# Fitting a nanobody to a helical surface

How can a binder cover exposed hydrophobic side chains while satisfying the charged and polar groups around them? That is the problem posed by a helical surface of our target, a type II secretion system F family protein from Enterobacteriaceae. All structures and outcomes here are computed predictions, with no experiment behind them.

Target sequence: HRFHAMLLRVALIGPLICAINSARYLRTLSILQSSGVPLLDGMNLSTESLNNLEIRQRLANAAENVRQGNSIHLSLEQTAIFPPKLLYMGA

Starting nanobody: QVKLEESGGGLVQAGRSLRLSCAASEHIGSIDFMGWFRQAPGKERESVAVINWGSGRTSYADSVKGRFTISRDNAKKTLYLQMNSLKPEDTAVYYCAALSVGDYPTVSWGQGTQVTVSS

Predicted starting complex, target first:
């Protein structure tokens, strides 16, 4: 019981960490883009603003997919970090 | 709001160098990035170089890599752009900008300084 309750708490914290990091990332990317920073450079700089190493790695992979010519929306969606609502706003 | 003051622009011959400065004359508390942007006649404003104010990491436009260097002096709250091997294509008004992400992302722009490179 105690072990399963501990796992449930960890599962609840994970989505919160993703939500916090996804919002920070999208706000950073938005201000960089609106200022005239090219998309790929903005993605790299926005990833730098995050503390969670797993999330940073997933976003670095998304930036690489964009570098290879894939759409930003699909590349970010594949990270499984963002609620779909935030991705529509980021597009 | 941060006040930004650019200096160092002017008319120079191609191949020569200029150094731009941007002094923050007010409190710059939670600035996340600073950068140099430029706008040539008939063109849209473009990013030249951006620096993460905390980490010191930099990003450069491909057209200036190897020729321009962005740097900062945290104690003087001053941003620099060293522009070497200048080309006529670098002719533009150069703007300093300070970017804060916070709850409401904001950008503060300087007034701009003219850089003209003659052949």
């Amino acid at each position: 019981h105690r072990f399963h309750a501990m796992l449930l708490r960890v599962a609840l914290i994970g989505p919160l960490i993703c939500a916090i990091n996804s919002a920070r990332y999208l706000r950073t990317l938005s201000i960089l883009q609106s200022s005239g920073v090219p998309l790929l450079d903005g993605m790299n700089l926005s990833t730098e603003s995050l503390n969670n190493l797993e999330i940073r790695q997933r976003l670095a992979n998304a930036a690489e997919n964009v570098r290879q010519g894939n759409s930003i929306h699909l590349s970010l969606e594949q990270t499984a970090i963002f609620p779909p609502k935030l991705l529509y706003m980021g597009a | 709001q941060v006040k930004l003051e650019e200096s160092g622009g002017g008319l120079v011959q191609a191949g020569r160098s200029l150094r731009l400065s941007c002094a923050a004359s007010e409190h710059i508390g939670s600035i996340d990035f600073m950068g140099w942007f430029r706008q040539a006649p008939g063109k849209e404003r473009e990013s030249v170089a951006v620096i993460n104010w905390g980490s010191g990491r930099t990003s450069y436009a491909d057209s200036v890599k190897g020729r321009f260097t962005i740097s900062r002096d945290n104690a003087k709250k001053t941003l620099y752009l060293q522009m070497n091997s200048l080309k006529p294509e670098d002719t533009a008004v150069y703007y300093c900008a300070a970017l804060s992400v916070g709850d409401y992302p904001t950008v503060s722009w300087g007034q701009g300084t003219q850089v003209t490179v003659s052949s």

Residues are numbered sequentially along each chain, not by an antibody scheme. Every substitution is in the nanobody, and each mutant is built from and compared with the working design, the best so far.

## Across the three binding loops

In CDR1, binder I31 has no steady partner, while F33 rests on target T28, L32 and L45. True or false: I31->G/F33->L changes binding very little?

False; predicted binding improves, and this becomes the working design. The pose shifts, L33 keeps target L32 and L45, and the G31 backbone hydrogen-bonds to target S49. Binder N52 gains bonds to target S49 and the L45 backbone. Glycine's flexibility may permit this fit, though neither substitution can be credited alone.

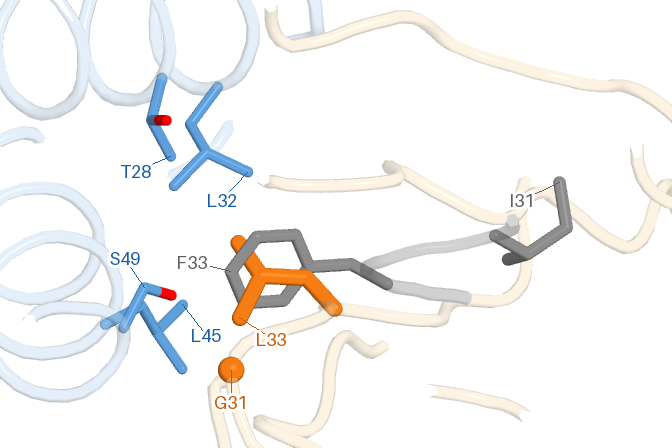
I31->G/F33->L near target T28, L32, L45 and S49, with old side chains gray, new ones orange and target residues blue. Throughout, dashed lines are the polar contacts of just the one model drawn; some don't hold up in repeat predictions, and the text doesn't count them.

Besides making those bonds, N52 in CDR2 touches target E48, while P105 in CDR3 contacts target R27. Would N52->L/P105->T help or hurt the interaction?

Hurt, by prediction. T105 preserves the contacts with target R27, but L52 merely leans on target E48 and S49. Leucine's side chain cannot hydrogen-bond, which probably explains the loss.

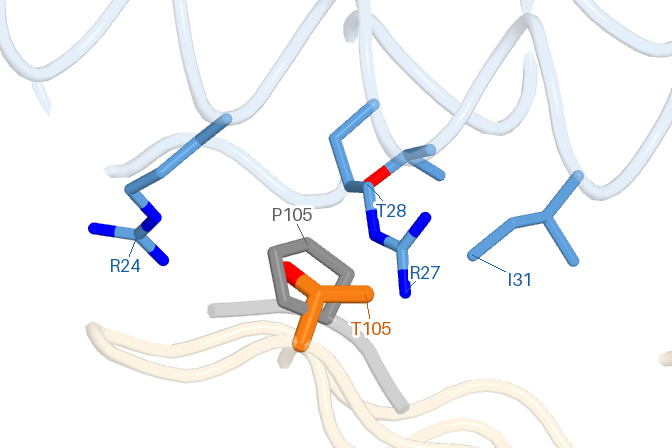
P105->T beside target R24, R27, T28 and I31.

L99 in CDR3 lies against target I31. Is binding lower or higher after L99->Y?

Much lower in the model. Y99 reaches target I31, L32 and S35, hydrogen-bonding to the serine, but binder G31 and N52 each lose a bond. With its present neighbours, the ring may push the other loops out of place.

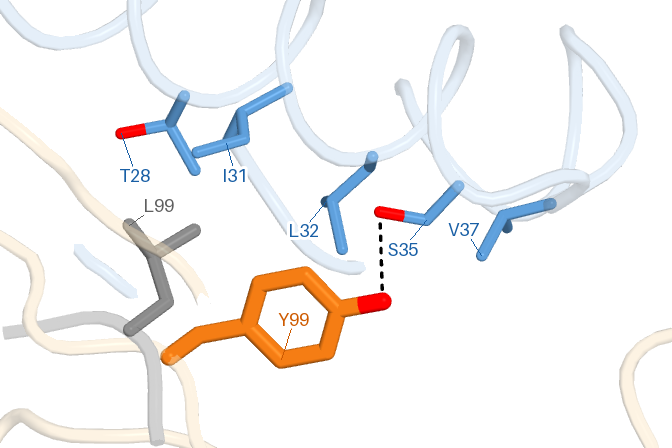
L99->Y among target T28, I31, L32, S35 and V37.

The binder's G31 backbone bonds to target S49, and D103 in CDR3 forms a salt bridge with target R24. Can you tell whether G31->P/D103->E leaves binding better or worse?

Far worse, the prediction says. The pose shifts, and neither new residue holds a steady contact. Proline may restrict CDR1, and the longer glutamate may misplace its charge, but their effects cannot be separated.

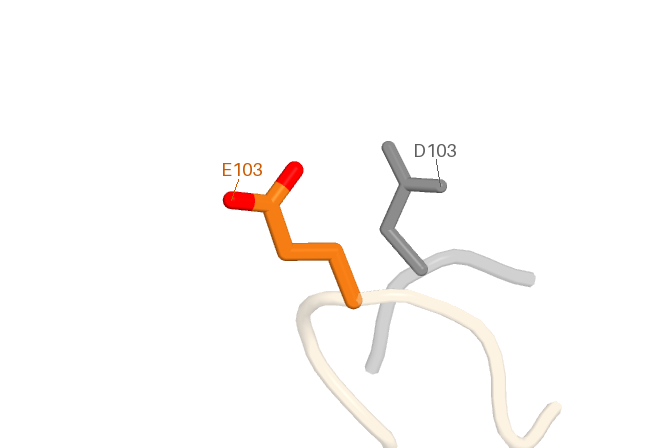
D103->E, with the old binder laid onto the new pose and no target residue near enough to draw.

Binder N52 bonds to target L45 and S49, and the G102 backbone in CDR3 to target R24. True or false: N52->G/G102->T makes little difference?

False; modelled binding deteriorates. T102 keeps the backbone bond, whereas G52 only grazes target L45. As with leucine, losing the asparagine's amide is the likely cost, though neither mutant isolates it.

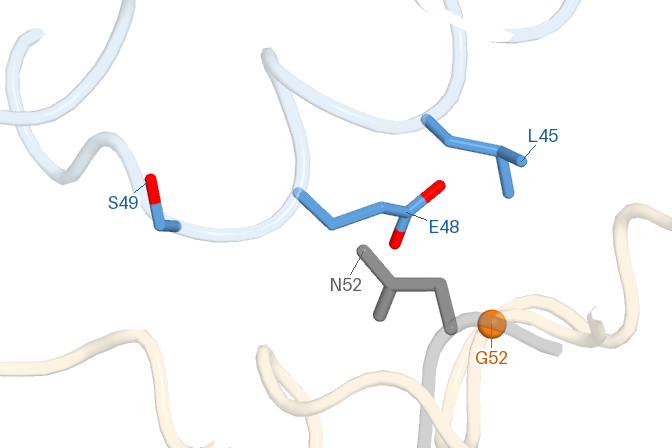
N52->G beside target L45, E48 and S49.

R57 in CDR2 lies along target N44, L45 and E48, forming a salt bridge with the glutamate. Would R57->Y help or hurt?

It is predicted to hurt greatly. Y57 still touches target L45 and E48, but the salt bridge disappears, as do binder N52's hydrogen bonds. This acidic spot probably favors a positive partner.

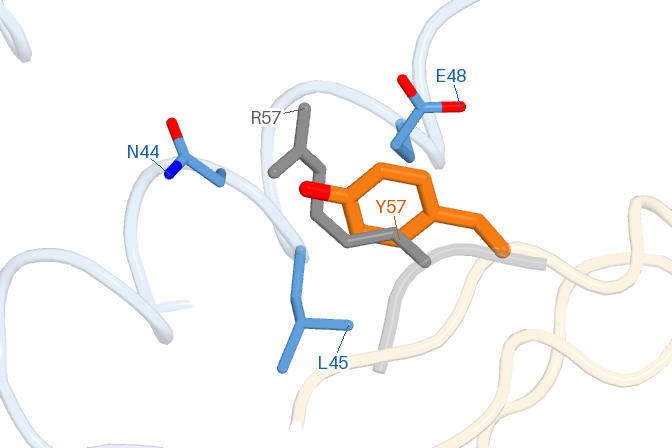
R57->Y facing target N44, L45 and E48.

## CDR3 and the helix beneath it

Binder V101 sits against target R24 and S49. Is binding lower or higher after V101->I?

It is computed to be far lower. No reliable pose emerges, so there are no contacts to explain why such a small addition costs so much.

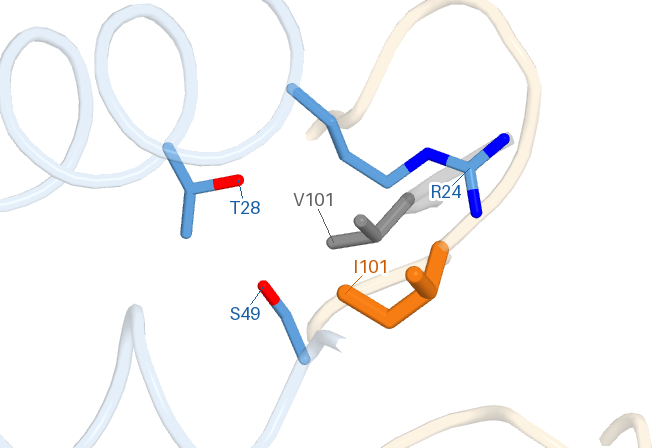
V101->I with target R24, T28 and S49.

Binder V107 touches only target I31. Does V107->W leave binding better or worse than in the working design?

Better, by prediction, and the substitution is carried forward. W107 covers target I31 and L32 and hydrogen-bonds to S35. A broad ring bearing an NH seems well suited to a hydrophobic patch edged by serine.

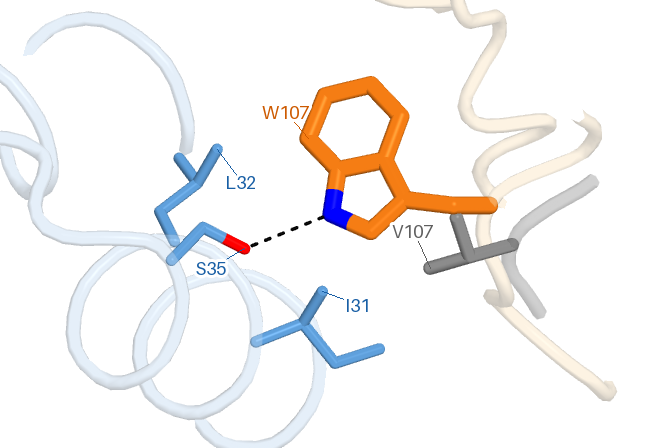
V107->W against target I31, L32 and S35.

With W107 in place, binder L99 still rests on target I31. True or false: L99->Y now changes binding very little?

False; predicted binding improves, and Y99 joins the working design. It contacts target T28 and I31, while framework S47 of the binder gains a bond to the target's S35 backbone. W107 now occupies the patch where tyrosine previously reached, and may steer it to a better place. The same substitution can have opposite effects with different neighbours.

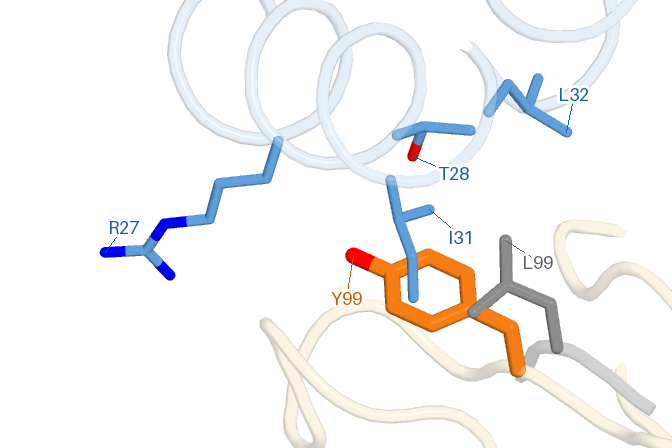
L99->Y near target R27, T28, I31 and L32.

Binder Y104 touches target R27 and hydrogen-bonds to S30, while binder W107 spans target I31, L32 and S35. Would Y104->V/W107->I help or hurt?

Hurt, and badly, in the model. V104 has no steady contact, and I107 only brushes target I31. Both are probably too short, and neither can replace the lost side-chain hydrogen bonds.

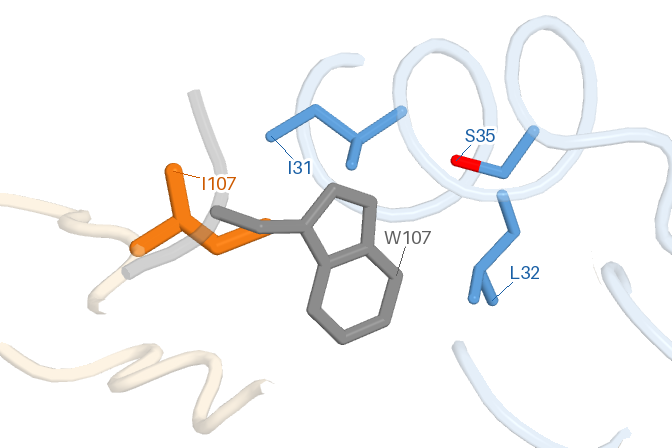
W107->I beside target I31, L32 and S35.

D32 in CDR1 skims target R24, and binder Y99 lies on target T28 and I31. Is binding lower or higher after D32->R/Y99->H?

Predicted binding is much lower. H99 keeps the same partners, R32 finds no steady one, and binder G31 loses its bond to target S49. Repulsion from target R24 or the smaller, more polar ring could be responsible.

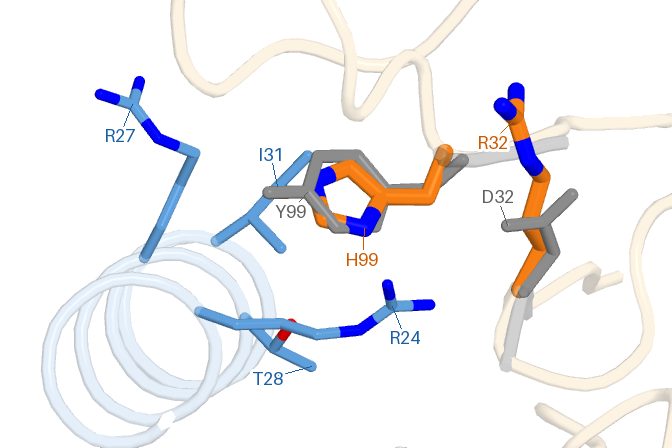
D32->R/Y99->H near target R24, R27, T28 and I31.

## CDR2 and the surrounding loops

V50 in CDR2 touches target L45. Can you tell whether V50->F leaves binding better or worse?

Worse, as modelled. F50 reaches target L32, S35 and V37 instead. Binder W107 loses its bond to target S35, and binder Y99 leaves target T28, suggesting that the added ring crowds an occupied patch.

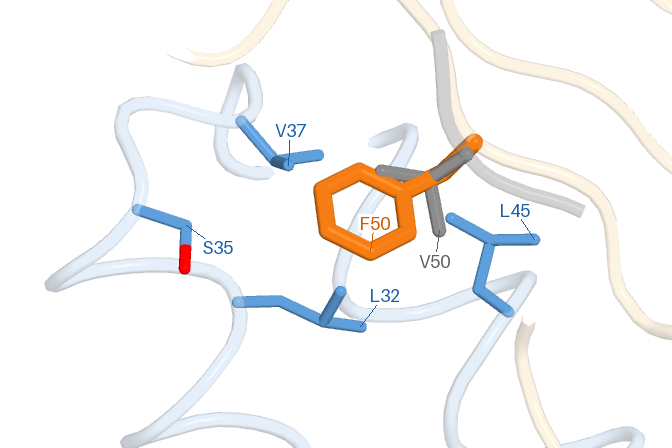
V50->F among target L32, S35, V37 and L45.

Y104 in CDR3 rests on target R27 and S30, bonding to the latter. True or false: Y104->P leaves binding nearly unchanged?

False; computed binding weakens. P104 makes no lasting contact, and binder W107 loses its bond to target S35. Like valine, proline probably lacks the reach and the hydroxyl that serve this position.

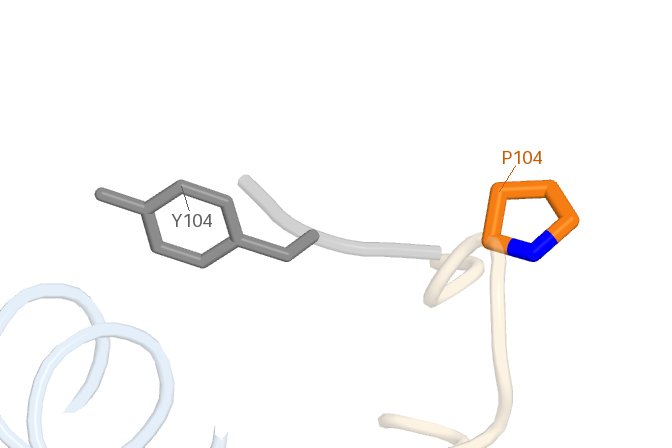
Y104->P, with the old binder superimposed on the new pose and no target residue within drawing range.

The G31 backbone in CDR1 now bonds to target R24 and S49, and S59 in CDR2 to target D41. Would G31->P/S59->R help or hurt?

The prediction is that it hurts greatly. R59 gains a salt bridge with target D41 and touches V37 and P38, but binder P31 loses the backbone bonds. Both mutants containing P31 fare very poorly, which implicates proline without clearing arginine.

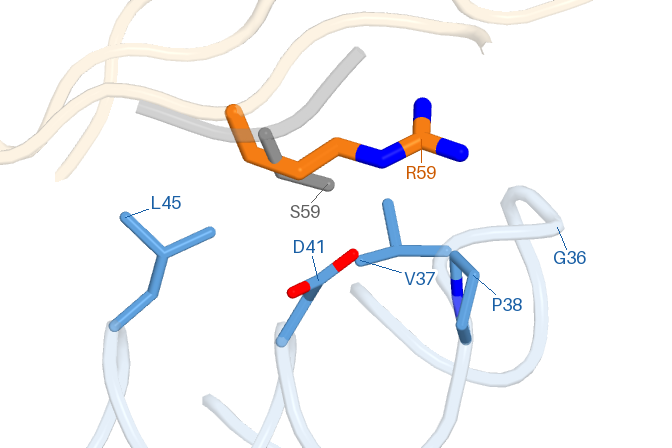
S59->R near target G36, V37, P38, D41 and L45.

S55 in CDR2 hydrogen-bonds to target E48. Is binding lower or higher after S55->E?

It is expected to be lower. E55 forms a salt bridge with target R56 but also sits close to the negative E48, and binder G31 and N52 each lose a bond. Repulsion probably outweighs the new attraction.

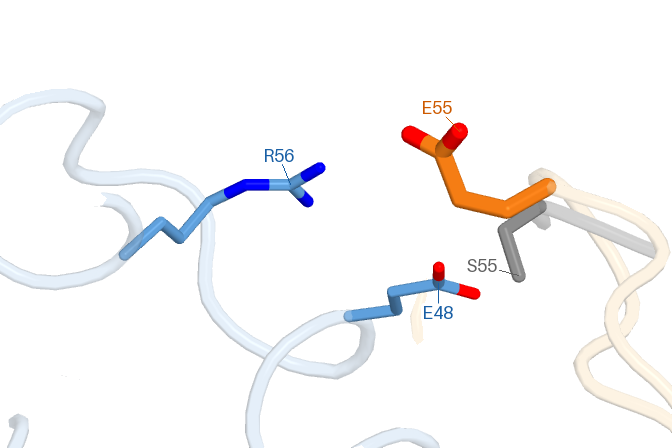
S55->E with target E48 and R56.

Binder S59 touches and hydrogen-bonds to target D41. Does S59->A leave binding better or worse?

Worse, by prediction. A59 still touches target D41 but has no hydroxyl. With no other contact changing, the missing hydrogen bond is the likely cause.

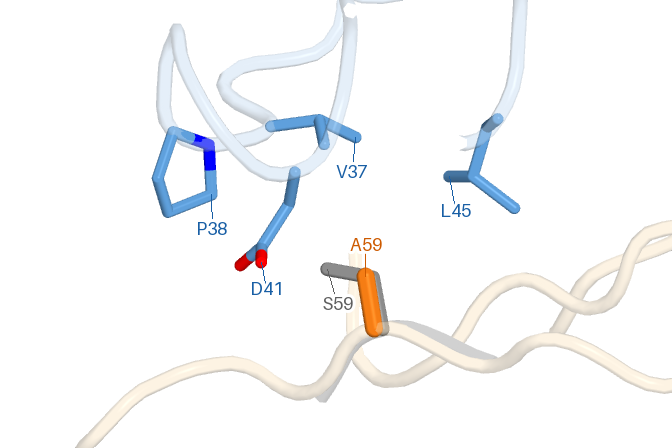
S59->A beside target V37, P38, D41 and L45.

In CDR3, Y99 covers target T28 and I31, and W107 meets target I31, L32 and S35. True or false: Y99->V/W107->Y changes binding very little?

False; predicted binding falls sharply. Both new residues touch only target I31, and the bonds from binder positions 47 and 107 to target S35 vanish. The smaller pair probably covers too little of the helix.

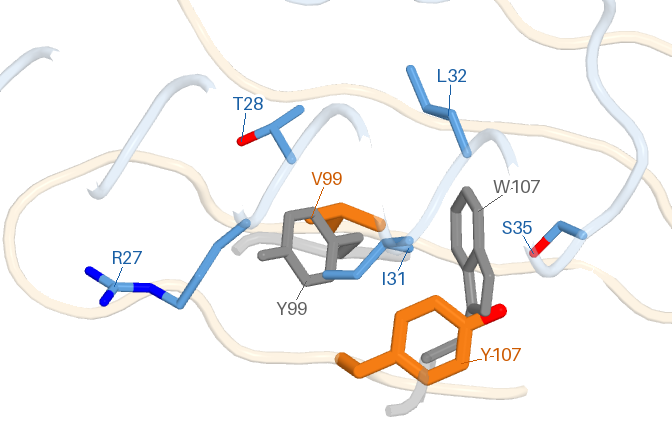
Y99->V/W107->Y against target R27, T28, I31, L32 and S35.

## The whole interface

The best design carries I31->G/F33->L/L99->Y/V107->W. It is predicted to bind far better than the starting nanobody, with a confidently modelled interface.

Final sequence: QVKLEESGGGLVQAGRSLRLSCAASEHIGSGDLMGWFRQAPGKERESVAVINWGSGRTSYADSVKGRFTISRDNAKKTLYLQMNSLKPEDTAVYYCAAYSVGDYPTWSWGQGTQVTVSS

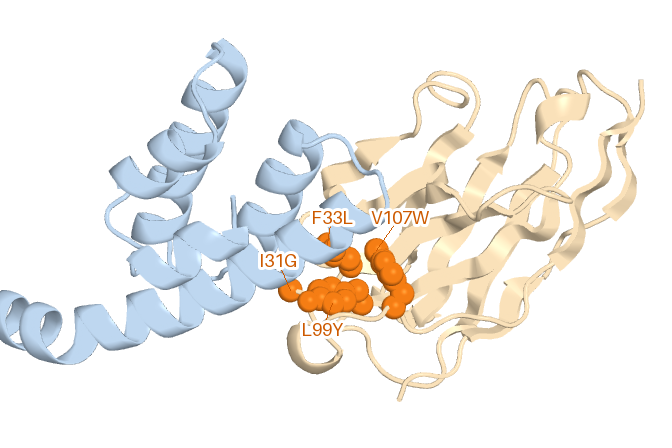
The final complex, with the target pale blue, the binder pale orange and side chains that differ from the start as orange spheres.

The predictions favor large aromatic side chains with polar groups in CDR3: W107 over target I31, L32 and S35, Y104 at target R27 and S30, and, once W107 is present, Y99 on target T28 and I31. In CDR2 they favor polar partners, with N52 bonding to target S49 and the L45 backbone, S55 and positive R57 meeting target E48, and S59 offering a hydroxyl to target D41. In CDR1, the preferred pairing is flexible G31 with hydrophobic L33.

They argue against enlarging binder V50 or V101, placing negative charge beside target E48, removing the hydrogen-bonding groups of CDR2 or shrinking the CDR3 rings. Proline is disfavored at binder position 104, and probably at 31 as well.